A phenylalanine sits among charged neighbours on a loop of the target, a Crp/Fnr family transcriptional regulator from Emticicia. That loop and the nearby strands form the site for a 92-residue helical minibinder.

Target sequence: MLPEYENYLQFILKLSPLSQESINALVPFLHQRTFSRKDFLVLQGNVSDELHFIISGSVREYFEDANANEINTWFGFENAIAISTHSFFSQKPSLTHIQALEDTRTIVLKYDDIQQLYGRFHEIERLGRIITEQYLVQIEEMKIILQTLTARQRYQYLLQHKPEFVQRIPLKYLASFLGIKLETLSRVRGQKD

Starting binder: DDDDDRRFRQAFKYYKYLVRVMKRAVKEFLNSDDDNDDESKEKLIKYMKKLLRKLKDYLSDDDDVDDFKYLLKLFKKYVKKFIKLIKKKRKR

Here is the predicted structure of the unmutated complex.
Amino acid sequence: MLPEYENYLQFILKLSPLSQESINALVPFLHQRTFSRKDFLVLQGNVSDELHFIISGSVREYFEDANANEINTWFGFENAIAISTHSFFSQKPSLTHIQALEDTRTIVLKYDDIQQLYGRFHEIERLGRIITEQYLVQIEEMKIILQTLTARQRYQYLLQHKPEFVQRIPLKYLASFLGIKLETLSRVRGQKD
Amino acid sequence: DDDDDRRFRQAFKYYKYLVRVMKRAVKEFLNSDDDNDDESKEKLIKYMKKLLRKLKDYLSDDDDVDDFKYLLKLFKKYVKKFIKLIKKKRKR
Repeated sequence: MLPEYENYLQFILKLSPLSQESINALVPFLHQRTFSRKDFLVLQGNVSDELHFIISGSVREYFEDANANEINTWFGFENAIAISTHSFFSQKPSLTHIQALEDTRTIVLKYDDIQQLYGRFHEIERLGRIITEQYLVQIEEMKIILQTLTARQRYQYLLQHKPEFVQRIPLKYLASFLGIKLETLSRVRGQKD
Repeated sequence: DDDDDRRFRQAFKYYKYLVRVMKRAVKEFLNSDDDNDDESKEKLIKYMKKLLRKLKDYLSDDDDVDDFKYLLKLFKKYVKKFIKLIKKKRKR
């Protein structure tokens, strides 16, 4: 068994227990993928039937506004699941891009393979529900934060709850994610002294 | 090798995406009866030139590869074609 699959299995087993029978059924559907910096995991306008567990690297999710400005909506790092949520679950064209920010390696699962496993293994379906519920909570929380907090409060939230965003994401992408101008974010970070 | 083919496939997918969004914007402009003043034309031209810049930036690590140079050349041809088409449209 590849070491990368062990990392993935450790990740999912912390969320929900799986019998050896369920693990043995899951492993044949796992595939590795590599992406160079700037490569797209998902292109806006294409239907995405893939879920990516990040072994190493980082990705961003973004869309373009009417003026072709890039608006970042999510960032993912090691042990995150990169997924175009709308496209993957509705099988409609993706509203966003997902792009590698650096050389990135992932474990890929296909939508149809996951649905097959759900039909055969209650434990795998329960795992899928738990992951989906966790992502739903995170999405709702970020929606409220972006609608109700000031620029300073949004940045302080990231420092406290998402320190990897602050540590690893270029400031301009972070400003776009927070819905504020780059100059404003620079000022909110305060003085370096 | 396989990494070179993968890189080109990625670039070609992004190129096709950019062409698609440009065509959509031009089509919507041409089908509008009430919003084709000079300011609207300038906005659309600026938008298309920004898409060209996005492709240039995407390809910047591969600027000496003939296949990538050709993709950029094809996109520039689309931009020139659509600028001419936009300028031919008269107000009604």

Every structure and outcome here is computed, with no affinity measurement behind it. Initially, the binder's first helix lays Tyr14 on that phenylalanine, target Phe40, and Tyr17 against target Gln44, Glu64 and His97. Its second helix runs past target Lys38 and Asn67 to Glu70. Mutations are always in the binder, and each variant is compared with the parent sequence, the best design so far.

Arg6Lys with Tyr58Val is predicted to diminish binding. In the first helix, Arg6 gives up a hydrogen bond to target Ser36 and a salt bridge to target Asp39. In the second, valine only grazes target Lys38 and Phe40, where tyrosine packed. Either loss could matter.

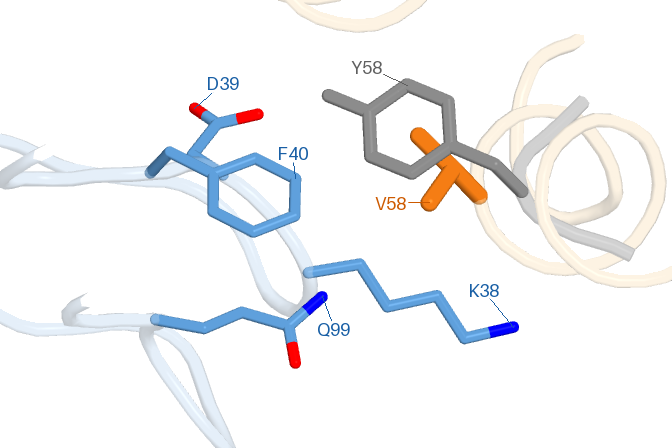
Tyr58Val near target Lys38 and Phe40, with the old side chain gray, the new one orange and target residues blue. Throughout, dashed lines are the polar contacts of just the one model drawn; the text counts only contacts that most of the models share.

Arg6Lys with Gln10Asn scores level with the parent sequence. Lysine now hydrogen-bonds to target Thr34, while the shorter Asn10 bonds to target Asp39 instead of the Phe40 backbone. Binder Lys13 leaves target Leu43. Gains and losses may cancel.

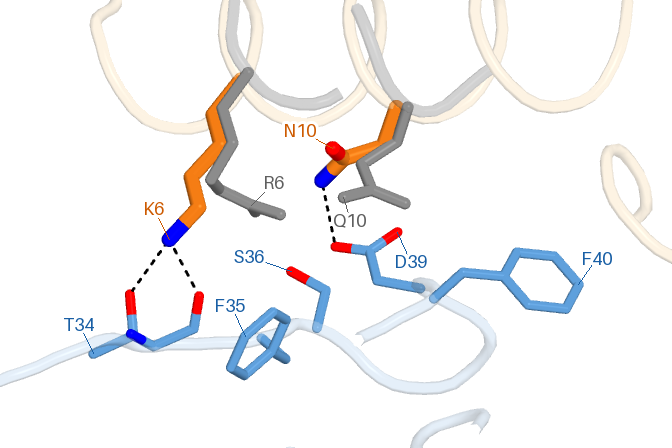
Arg6Lys and Gln10Asn beside target Thr34, Ser36, Asp39 and Phe40.

Tyr17Arg with Lys54His ranks far worse, and the binder cannot be placed reliably. Tyr17 both packed and hydrogen-bonded against target Gln44, Glu64 and His97, while Lys54, in the second helix, paired with target Glu64 and Glu70. Arginine lacks the ring, and histidine is shorter than lysine and usually neutral.

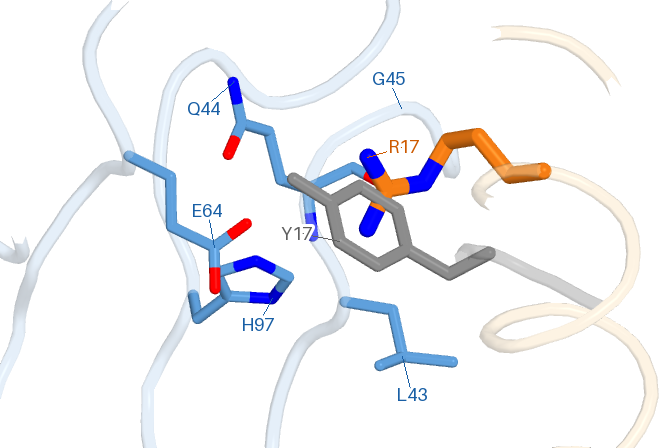
Tyr17Arg among target Gln44, Glu64 and His97.

Tyr17Pro with Leu51Tyr comes out far behind in the prediction, with no dependable pose. Proline removes the aromatic ring and tends to disrupt helices. Second-helix Leu51 only brushed target Ala68, so position 17 is the likelier cause.

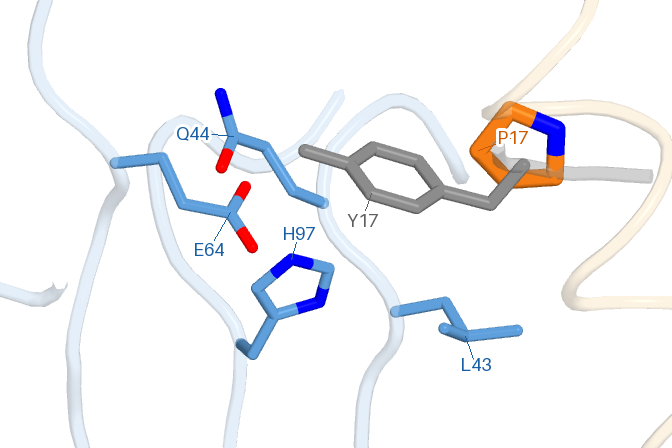
Tyr17Pro, overlaid on the parent's pose, near target Gln44, Glu64 and His97.

Tyr17Thr with Asp61Tyr is predicted to be very harmful, leaving the binding mode uncertain. Threonine keeps a hydroxyl but probably cannot reach tyrosine's partners. Asp61, in the loop after the second helix, also surrenders the charge that paired with target Arg37 and Lys38.

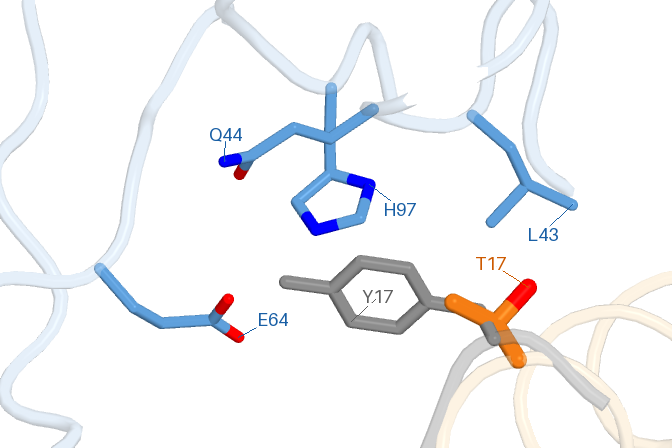
Tyr17Thr, superimposed on the parent's pose, facing target Gln44, Glu64 and His97.

Ser60Ala with Asp61Tyr is predicted to be harmless. Ser60 had little contact to lose. Tyr61 replaces the salt bridges by packing against target Arg37 and Lys38 and hydrogen-bonding to Arg37, while binder Tyr58 gains a bond to the Lys38 backbone. This tolerance points to Tyr17Thr as the previous variant's problem.

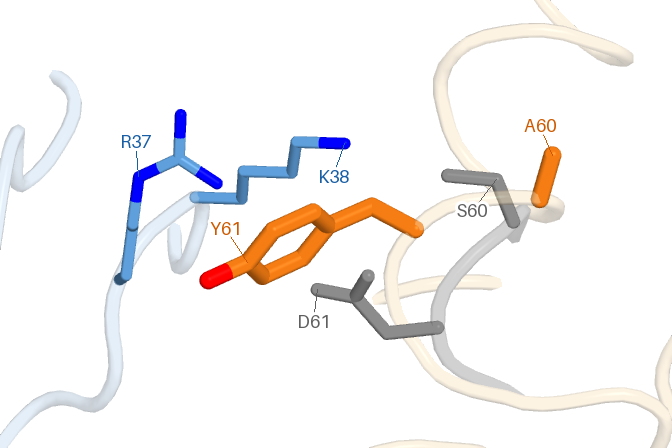
Asp61Tyr and Ser60Ala beside target Arg37 and Lys38.

Tyr17Lys with Leu51Ile scores far below the parent sequence and yields no trustworthy pose. Lysine could in principle pair with target Glu64, but its flexible chain is a poor substitute for a flat ring. The conservative change at peripheral position 51 seems less suspect.

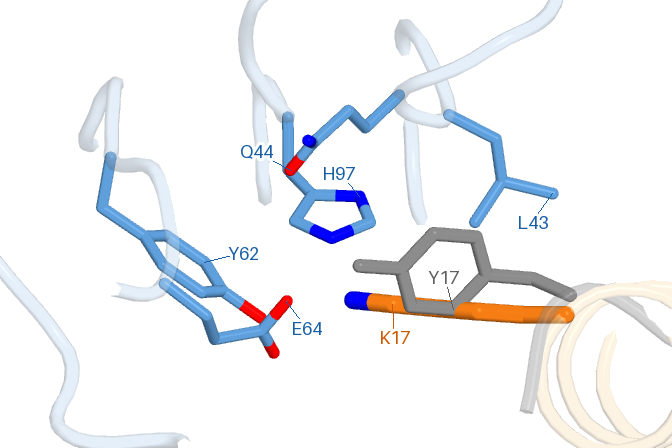
Tyr17Lys, laid onto the parent's pose, near target Gln44, Tyr62, Glu64 and His97.

Gln10Asn with Tyr58Val is predicted to boost binding, and both mutations enter the parent sequence. Asn10 preserves glutamine's packing on target Asp39 and its bond to the Phe40 backbone, while Val58 rests on Phe40. Binder Lys13 loses its packing on target Leu43, but new salt bridges join binder Arg7 to target Asp39 and binder Asp57 to target Lys38. Smaller side chains may let these charges meet. Neither mutation brought a gain alongside Arg6Lys, so context evidently matters.

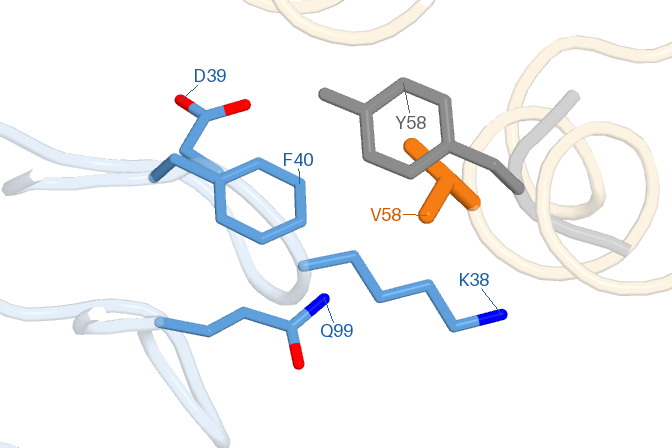
Tyr58Val beside target Lys38, Asp39 and Phe40.

Arg6Asn with Val65Lys ranks better, and this pair is also carried forward. Arg6 by now only skims target Thr34, and neither Asn6 nor loop residue Lys65 holds a steady contact. Binder Asp61 gains packing against target Lys38, but the contacts offer little explanation for the improvement.

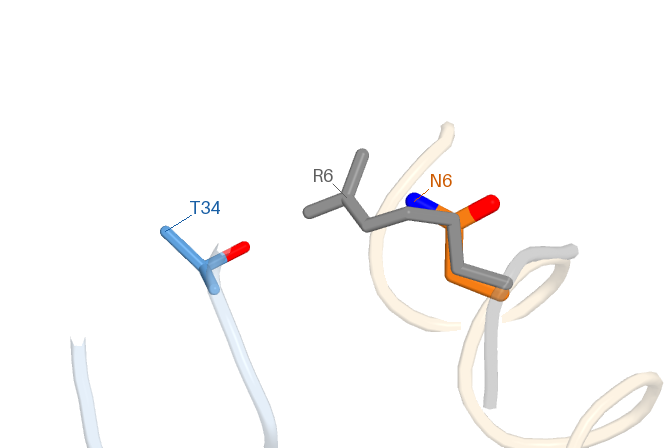
Arg6Asn near target Thr34.

Tyr17Phe with Asp57Glu comes out behind in the prediction. Phenylalanine still packs against target Gln44 and His97 but, lacking a hydroxyl, loses the hydrogen bonds to Glu64 and His97. Glu57 keeps aspartate's backbone hydrogen bond and salt bridge with target Lys38. The missing hydroxyl is thus the likelier cost, while the ring seems enough to preserve the pose.

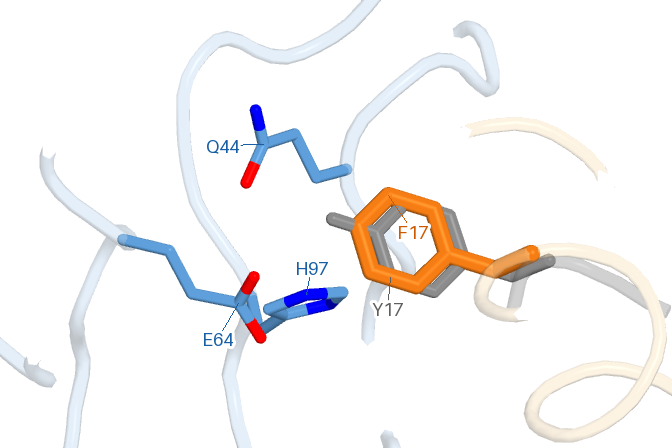
Tyr17Phe against target Gln44, Glu64 and His97.

Arg7Trp with Tyr17Leu is predicted to diminish binding sharply, and no convincing pose emerges. Tryptophan cannot make Arg7's salt bridge to target Asp39. Leucine is hydrophobic but offers neither ring nor hydroxyl, and both changes could contribute.

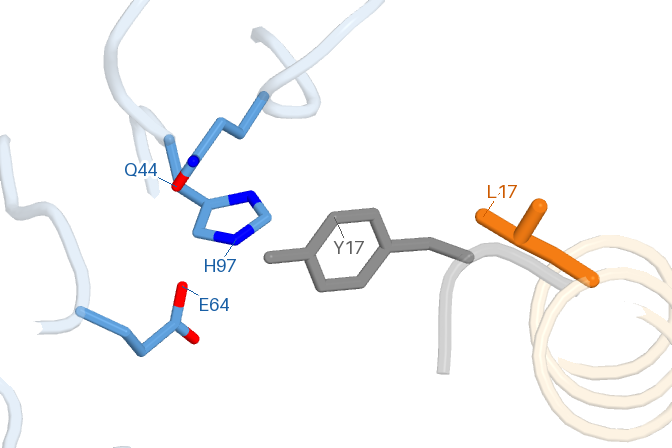
Tyr17Leu, overlaid on the parent's pose, near target Gln44, Glu64 and His97.

Tyr14Gln with Tyr47Arg ranks far worse, with the binder's placement unresolved. Tyr14 covered the target's hydrophobic Phe40 and Leu43, while second-helix Tyr47 lay against target Asn67 and Ala68. Flexible polar side chains plausibly pack less well at both spots.

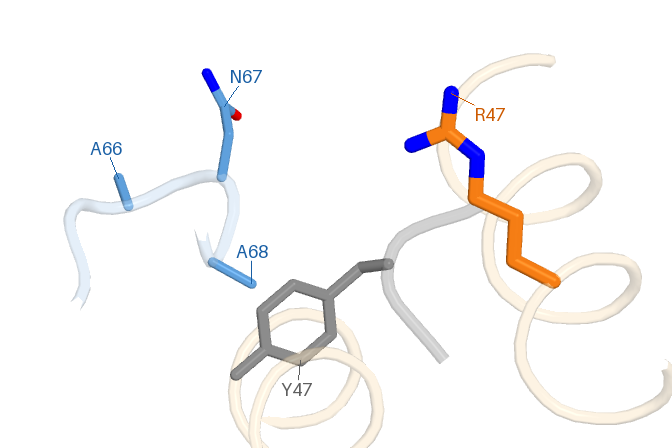
Tyr47Arg, superimposed on the parent's pose, beside target Asn67 and Ala68.

Lys13Gln with Leu72Lys leaves predicted binding essentially unchanged, and the parent sequence stays. Position 13 only brushes target Leu43 with either side chain, and position 72, in the third helix, makes no lasting target contact.

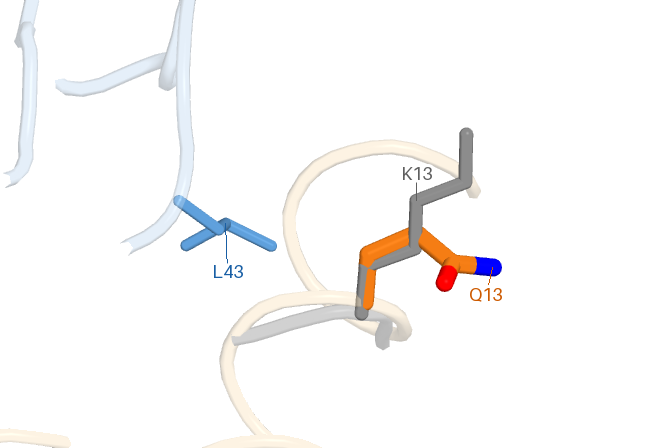
Lys13Gln near target Leu43.

Asn6Lys with Leu44Val scores about the same and is not adopted. Lysine adds a hydrogen bond to target Thr34, while second-helix position 44 stays out of the interface. An exposed bond at the rim may bring little, since water competes for both partners.

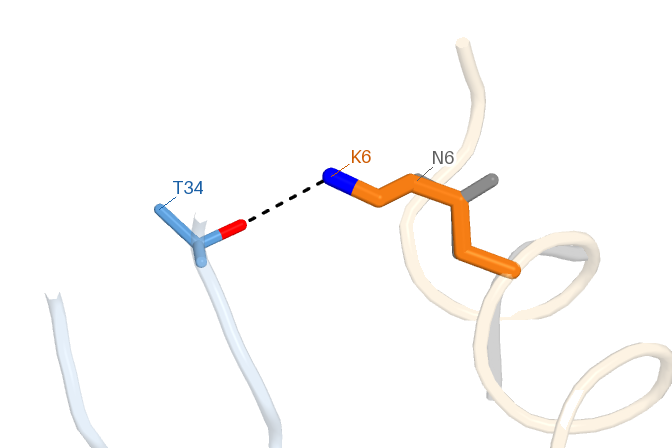
Asn6Lys beside target Thr34.

Tyr14Met with Tyr17Asn comes out far behind in the prediction, without a reliable pose. Methionine might partly cover target Phe40 and Leu43, but asparagine is probably too short to span target Gln44, Glu64 and His97. The first helix loses both interface rings together, so their effects cannot be separated.

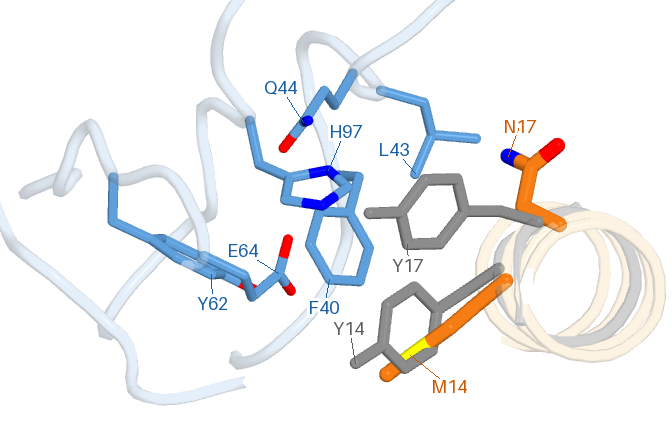
Tyr17Asn and Tyr14Met, laid onto the parent's pose, near target Phe40, Leu43, Gln44, Glu64 and His97.

Tyr14Ile with Tyr47Phe is predicted to be very harmful, and the pose is again uncertain. Phenylalanine retains a ring that could pack against target Asn67 and Ala68. Suspicion falls more on the smaller, branched isoleucine facing target Phe40 and Leu43, though neither mutation is tested alone.

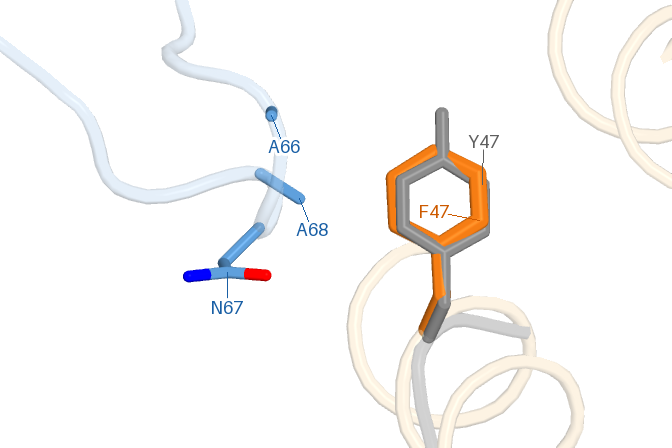
Tyr47Phe, overlaid on the parent's pose, beside target Asn67 and Ala68.

The best design carries Arg6Asn, Gln10Asn, Tyr58Val and Val65Lys. It ranks far better than the start in the prediction, with a confidently modelled interface.

Final binder: DDDDDNRFRNAFKYYKYLVRVMKRAVKEFLNSDDDNDDESKEKLIKYMKKLLRKLKDVLSDDDDKDDFKYLLKLFKKYVKKFIKLIKKKRKR

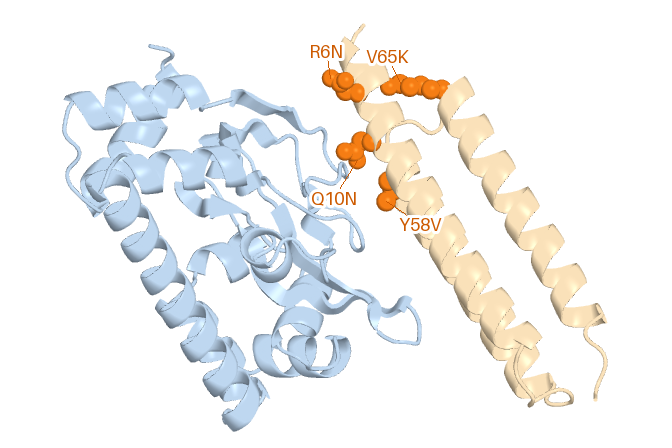
The final complex, with the target pale blue, the binder pale orange and the mutated side chains as orange spheres.

The predictions favor, above all, tyrosine at binder position 17, with its ring against target Gln44 and His97 and its hydroxyl reaching Glu64 and His97. They also favor keeping Tyr14 over target Phe40 and Leu43, and perhaps Tyr47 against target Asn67 and Ala68, although all this evidence comes from paired mutations. Compact Asn10 and Val58 together suit the Phe40 loop.

Around those residues, the preferred model matches charges: binder Arg7 meets target Asp39, binder Lys54 meets target Glu64 and Glu70, and binder Asp57 and Asp61 meet target Lys38, with Asp61 also reaching Arg37. Binder Lys50 adds hydrogen bonds to target Asn67 and Asn69. Binder positions 6, 13, 44, 60, 61 and 72 appear more forgiving. The change to avoid is removing the ring at position 14 or 17, since every variant that does so is predicted to bind far worse.